The target was a sulfurtransferase, and its partner was a 93-residue minibinder.

Target sequence: MTQDQTLNDSHQQNKAIEQDDEGYLLDLESWTETIANAIAQGEGITLGAEHWEIIYLLRRFYEEYGISPVIRVLVKTVKEELGADKGNSIYLMQLFPGSPAKLAAKIAGLPKPTNCL

Starting binder sequence: GPDYPPYSEEEKAEMVSMYLDPIREAVKSPEPREAAERFIRRIRGKAENEYELKYEMQPFLEYMERMMDEDVRYYVLAKHIANILRERLRAAQ

The predicted pose of the binder on its target:
């Protein structure tokens, strides 16, 4: 790891990631895995392979459809792409406690999922 | 916004039934925002204001939210419709 990377990490440690009032990334195009880890760390989550699987599933969904899925859609999508053992609310809450669809979208650098009505 | 009385369940079912094929066509589109705009125009060309347009769209949005368990693209279409309506309301203010 170079000195430049160490200095950048120190500056980012002293500088807030540009997020809205609810913690969503303001510039979606600026997302990196480093930003994802920082957001997750602020939520008390260390991102592992199973988290990344969901994060990139969400980013693919957004790329294809232009919106972030709510929990019912996320569960269905995970079930279809990753299987029923992962496509359920219990599994998703274990990875992203509280509001899984919202928390996962936030970490994935995507807009807040909202209902249609 | 304006307070509109809700459609009865029979009225909603009739409205959805009349536009079932257009809904299914829009759901299959590879361009969901453009499909949402086309669907809005097809359903209603005579809205006097953006609040009335949103009210008239409610039965279709409710149907699409129910159908998302069958195909997530119903949710995608509904969300784009809701986003467009929200944008139009903001622009009208």
């Amino acid at each position: 790891m170079t000195q430049d990377q160490t200095l950048n990490d120190s500056h980012q440690q002293n500088k807030a990631i540009e997020q809205d009032d609810e913690g969503y990334l303001l510039d979606l195009e600026s997302w990196t895995e480093t930003i994802a880890n920082a957001i997750a760390q602020g939520e008390g989550i260390t991102l592992g392979a199973e988290h990344w699987e969901i994060i990139y599933l969400l980013r693919r969904f957004y790329e294809e459809y232009g919106i972030s899925p709510v929990i019912r859609v996320l569960v269905k999508t995970v079930k279809e792409e990753l299987g029923a053992d992962k496509g359920n609310s219990i599994y998703l809450m274990q990875l992203f406690p509280g509001s899984p669809a919202k928390l996962a979208a936030k970490i994935a650098g995507l807009p807040k999922p909202t209902n249609c009505l | 916004g304006p307070d509109y009385p809700p459609y009865s369940e029979e009225e909603k079912a009739e409205m959805v039934s009349m536009y079932l094929d257009p809904i299914r066509e829009a759901v299959k589109s590879p361009e969901p925002r453009e499909a949402a705009e086309r669907f809005i125009r097809r359903i209603r060309g005579k809205a006097e204001n953006e609040y009335e347009l949103k009210y008239e769209m409610q039965p279709f949005l409710e149907y699409m939210e129910r159908m998302m368990d069958e195909d997530v693209r119903y949710y995608v279409l509904a969300k784009h419709i809701a986003n467009i309506l929200r944008e139009r309301l903001r622009a009208a203010q």

The target site comprised helical residues Phe61, Tyr65, Arg72, Val73 and Lys76, the loop from Gly66 to Val70, and the tail from Thr114 to Leu117. The binder faced it mainly with helices 3 and 4. All structures and binding effects described here were computed and would need to be confirmed by experiment. Each design was built on, and compared with, the best one so far, called the baseline.

The first design changed histidine 80 to glutamine in helix 4. The histidine had touched target Gly66 and Ile67 and hydrogen-bonded to the Tyr65 backbone. The substitution was predicted to be harmful. No reliable binding arrangement emerged, perhaps because glutamine could not reproduce the ring's fit against the loop.

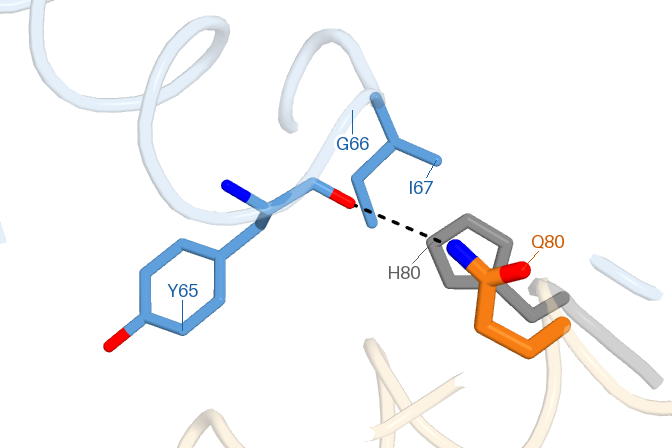
Histidine 80 to glutamine beside target Tyr65, Gly66 and Ile67, with the old side chain gray, the new one orange and target residues blue. Each close-up shows one of several predicted models, with close polar atoms joined by dashes; some don't hold up in repeat predictions, and the text doesn't count them.

Valine 72 to methionine altered a helix 4 residue resting against target Val73 and Lys76. The modelled interaction got weaker. The binder's placement became uncertain, and the longer side chain may have been hard to accommodate.

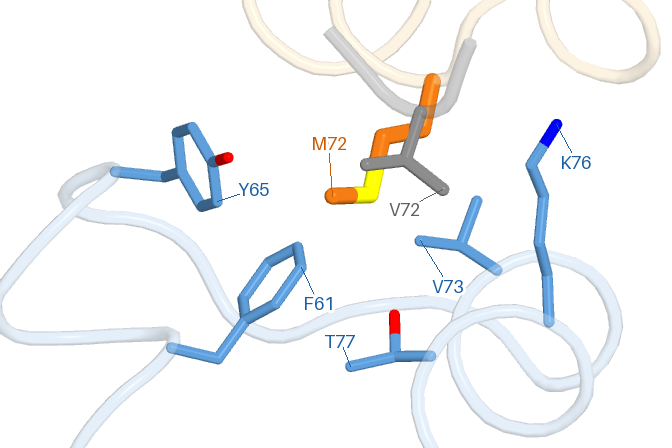
Valine 72 to methionine near target Phe61, Tyr65, Val73 and Lys76.

In helix 3, glutamate 65 to valine replaced a residue that touched target Cys116 and Leu117 and hydrogen-bonded to the Cys116 backbone. The substitution was predicted to be harmless but was not kept. The binder shifted, bringing the valine against target Phe61, Tyr65 and Ile67. This new hydrophobic packing may have offset the losses, which included the hydrogen bond from binder Tyr75 to target Thr114.

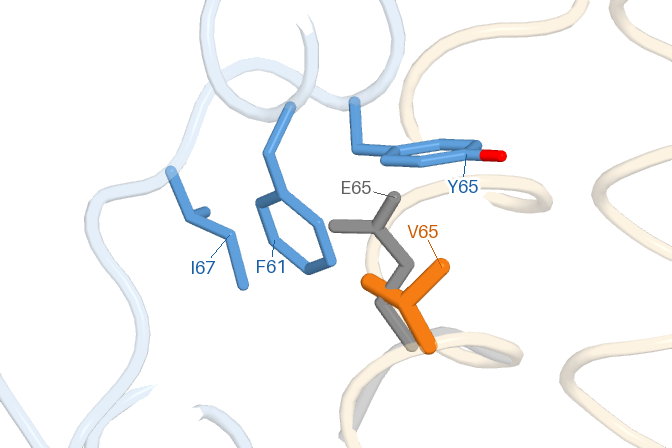
Glutamate 65 to valine near target Phe61, Tyr65 and Ile67, with the old binder superimposed on the new pose.

Lysine 79 to isoleucine changed a helix 4 residue that lay against target Ile67, Thr114 and Cys116 and hydrogen-bonded to Thr114. Predicted binding improved greatly, and this design became the baseline. The isoleucine contacted target Ile67, Asn115 and Cys116. Binder Val72 exchanged target Lys76 for Phe61 and Tyr65, while binder Asn83 gained a hydrogen bond to target Thr114. A branched, uncharged side chain probably suited this partly hydrophobic surface better than a long, charged one.

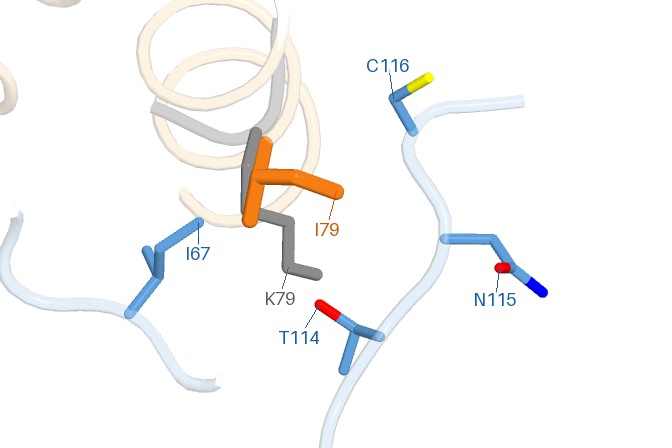
Lysine 79 to isoleucine among target Ile67, Thr114, Asn115 and Cys116.

One turn further along, alanine 82 to isoleucine enlarged a residue touching target Cys116. This was predicted to impair binding. The isoleucine kept that contact, but binder Ala78 lost its own with the cysteine, and binder Met68 parted from target Val73. The added bulk may have disturbed neighbouring packing.

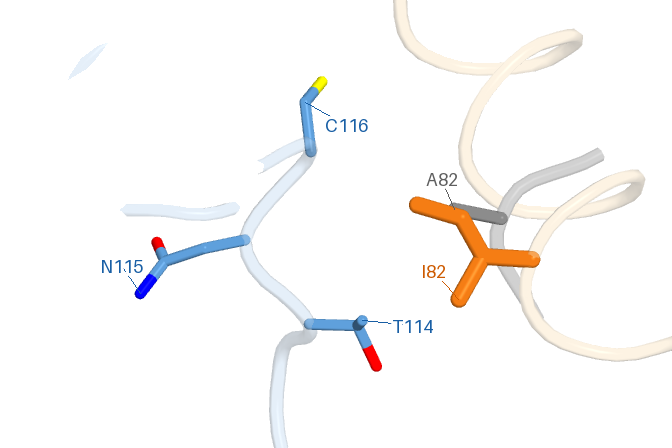
Alanine 82 to isoleucine beside target Thr114, Asn115 and Cys116.

The next design combined methionine 18 to leucine in helix 1 with isoleucine 79 to threonine and alanine 92 to leucine in helix 4. Only Ile79 had steady target contacts, with Ile67, Asn115 and Cys116. The modelled interaction got stronger, and all three substitutions entered the baseline. Thr79 touched only target Ile67, and neither leucine engaged the target consistently. Binder Arg86 gained a hydrogen bond to the backbone of target Leu117, which may have helped, although no single substitution could be credited.

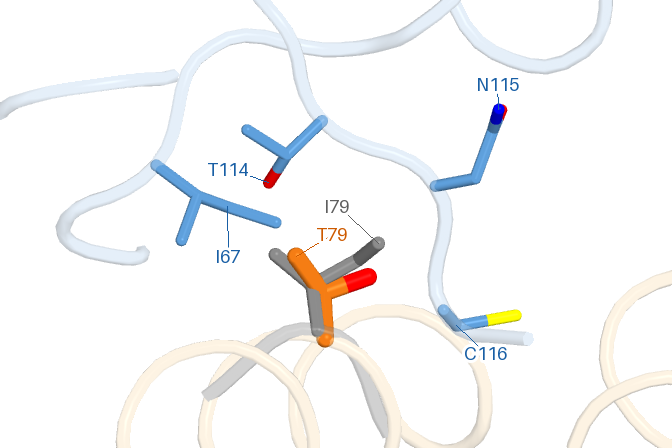
Isoleucine 79 to threonine with target Ile67, Thr114, Asn115 and Cys116.

Methionine 68 to glutamine in helix 3 was tested with tyrosine 75 to tryptophan and valine 76 to methionine in helix 4. Met68 had touched target Arg72, and Val76 target Tyr65 and Ile67. Tyr75 had nestled among target Ile67, Pro69, Val70 and Val73, hydrogen-bonding to the Val70 backbone. The combination was predicted to be very harmful. It gave no dependable complex, possibly because two larger side chains crowded the target loop.

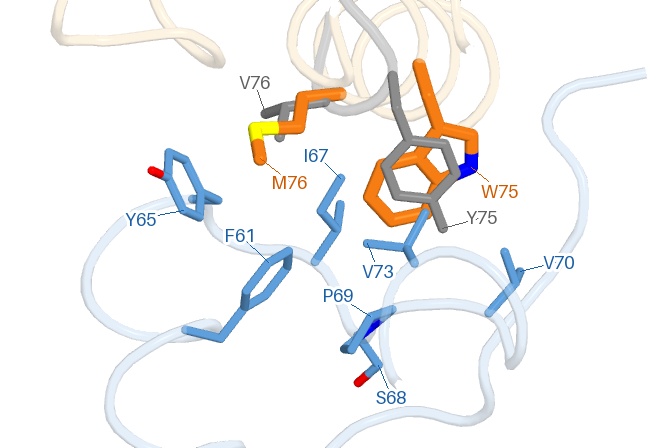
Tyrosine 75 to tryptophan and valine 76 to methionine near target Tyr65, Ile67, Pro69, Val70 and Val73.

Another design joined aspartate 69 to leucine, valine 72 to tryptophan and tyrosine 75 to phenylalanine. Asp69, in helix 3, had formed a salt bridge with target Arg72 and a backbone hydrogen bond to target Lys76. Val72 had touched target Phe61 and Tyr65, and Tyr75 the target loop. The modelled interaction got much weaker, and the binder could not be placed reliably. The missing charge, missing hydroxyl and added bulk could each have contributed.

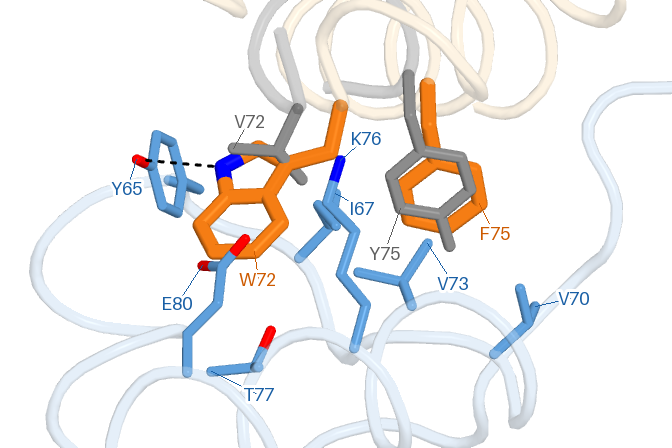
Tyrosine 75 to phenylalanine and valine 72 to tryptophan near target Tyr65, Ile67, Val70 and Val73.

Glutamate 65 to valine and tyrosine 75 to phenylalanine were then combined with arginine 86 to phenylalanine in helix 4. Glu65 had touched the target tail, while Tyr75 had hydrogen-bonded to the target backbone at Val70, and Arg86 at Asn115 and Leu117. Together they were predicted to impair binding. Val65 touched target Leu117, Phe75 target Ile67, Val70, Val73 and Leu117, and Phe86 target Cys116. This nonpolar packing apparently did not make up for the lost hydrogen bonds.

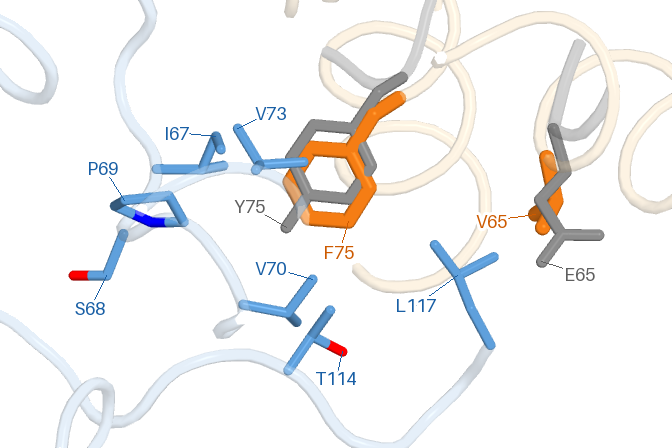
Tyrosine 75 to phenylalanine and glutamate 65 to valine with target Ile67, Val70, Val73 and Leu117.

Aspartate 69 to glutamine, tyrosine 75 to alanine and arginine 86 to serine replaced residues holding the target's Arg72, loop and tail, respectively. Predicted binding was severely impaired. Gln69 kept the backbone hydrogen bond to target Lys76 without the salt bridge, Ala75 only grazed target Val73, and Ser86 had no lasting contact. Loosening three attachment points at once was the likely cause.

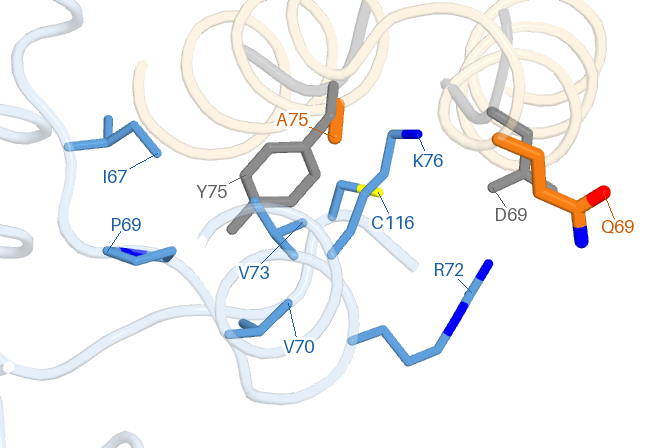
Tyrosine 75 to alanine and aspartate 69 to glutamine near target Ile67, Val70, Arg72, Val73 and Lys76.

Threonine 79 to asparagine changed a residue whose only target partner was Ile67. The modelled interaction weakened. Asparagine added contact with target Cys116 and a hydrogen bond to the Thr114 backbone, but binder Tyr75 lost target Pro69 and binder Val76 lost target Ile67. Branching close to the backbone, shared by threonine and isoleucine, may have supported the surrounding packing better.

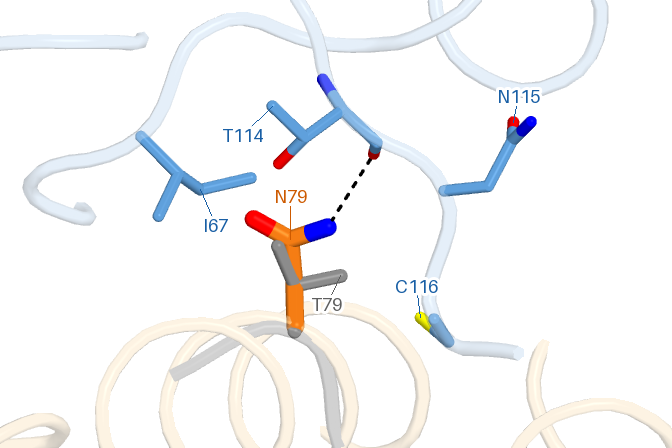
Threonine 79 to asparagine among target Ile67, Thr114, Asn115 and Cys116.

Alanine 78 to glycine removed a helix 4 methyl group lying against target Cys116. Predicted binding was essentially unchanged, and the baseline was retained. Glycine scarcely reached the cysteine, suggesting that this contact contributed little.

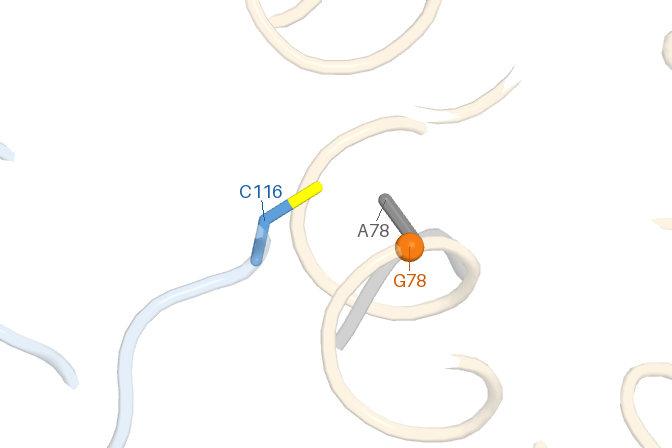
Alanine 78 to glycine beside target Cys116.

Methionine 68 to glutamine, valine 72 to proline and threonine 79 to asparagine were made together. Met68 had touched target Arg72, Val72 target Phe61 and Tyr65, and Thr79 target Ile67. The set was predicted to be strongly harmful and yielded no trustworthy arrangement. Proline may have distorted helix 4, although Asn79 had already been unfavorable alone.

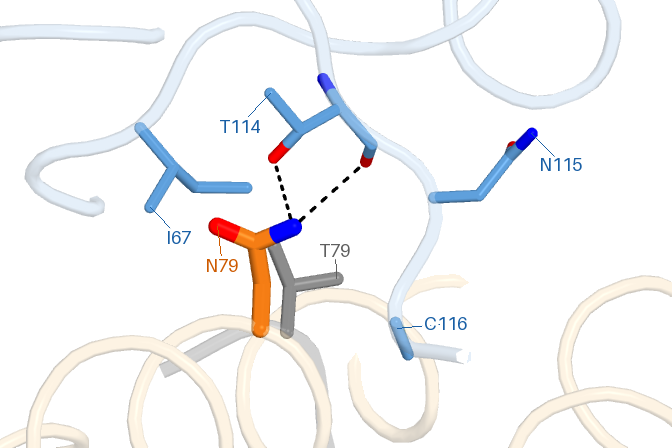
Threonine 79 to asparagine near target Ile67 and Thr114 through Cys116.

Alanine 78 to phenylalanine revisited the small residue facing target Cys116. The modelled interaction became far weaker. The ring still touched the cysteine, but binder Glu65 lost both its contacts with the tail, and binder Arg86 lost its hydrogen bond to target Leu117. Since glycine had been tolerated, the position seemed to have an upper size limit.

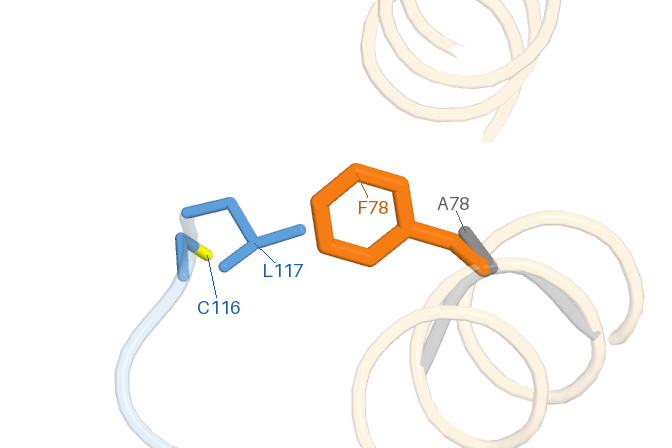
Alanine 78 to phenylalanine beside target Cys116 and Leu117.

Glutamate 56 to methionine altered a helix 3 residue with no persistent target contact. The substitution was predicted to be helpful and joined the baseline. Methionine made no persistent contact either, so the contacts did not explain the gain.

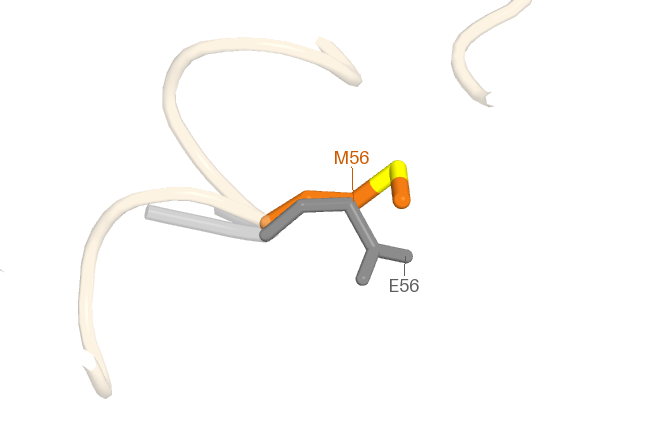
Glutamate 56 to methionine, with no target residue near enough to be drawn.

Glutamate 65 to glycine removed the side chain resting on target Cys116 and Leu117. This was predicted to impair binding greatly. Glycine merely brushed target Arg72 and Leu117, binder Glu62 lost target Leu117, and binder Arg86 lost both hydrogen bonds to the tail. Valine had earlier been tolerated in a shifted pose, so lost bulk or helix stability probably mattered more than lost charge.

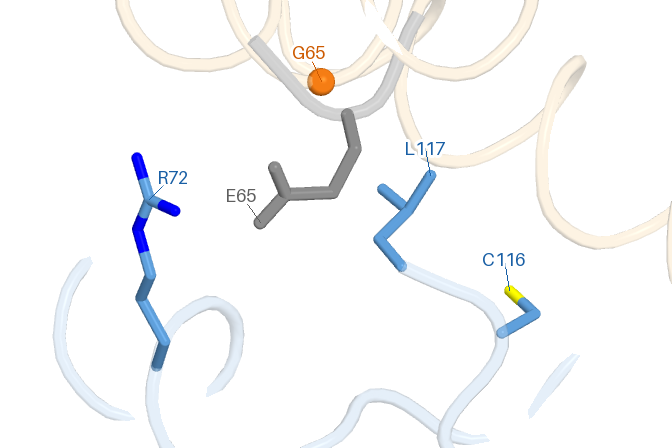
Glutamate 65 to glycine near target Arg72, Cys116 and Leu117.

Valine 72 to tryptophan was tested alone, at the contact with target Phe61 and Tyr65. The modelled interaction weakened sharply. Tryptophan kept both partners, and binder Tyr75 gained a hydrogen bond to the target Thr114 backbone, so the contacts offered no clear explanation. Together with the methionine result, this suggested limited room.

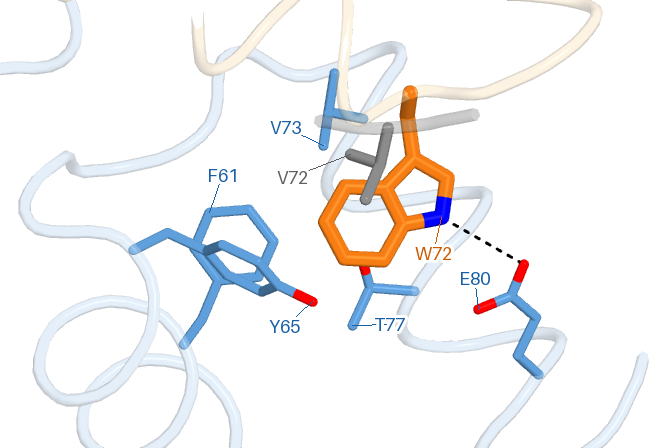
Valine 72 to tryptophan near target Phe61, Tyr65 and Val73.

The best design overall carried methionine 18 to leucine, glutamate 56 to methionine, lysine 79 to threonine and alanine 92 to leucine. Its interface was modelled with confidence, and its predicted binding was far better than that of the starting binder.

Final binder sequence: GPDYPPYSEEEKAEMVSLYLDPIREAVKSPEPREAAERFIRRIRGKAENEYELKYMMQPFLEYMERMMDEDVRYYVLATHIANILRERLRALQ

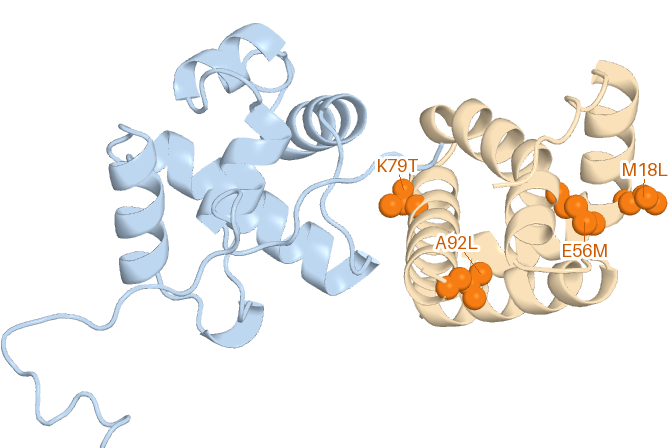
The final complex, with the target pale blue, the binder pale orange and side chains that differ from the start shown as orange spheres.

Against this target, the predictions favored a helix fitted closely around target Tyr65 and Ile67, with hydrogen bonds to exposed backbone. Binder Tyr75 and His80 supplied both ring packing and such bonds, with Val76 adding hydrophobic contact. Binder Asn83 and Arg86 hydrogen-bonded to the tail, and binder Asp69 paired with target Arg72, although positions 69, 75, 76 and 86 were varied only in combinations and 83 not at all. The predictions also favored an uncharged, branched isoleucine or threonine at binder position 79, a compact valine at 72, and small residues at 78 and 82, facing target Cys116. Methionine at binder position 56 was preferred for no evident reason. They disfavored added bulk at binder positions 72, 78 and 82, lysine or asparagine at 79, glutamine at 80, glycine at 65, and combinations that removed several polar contacts at once.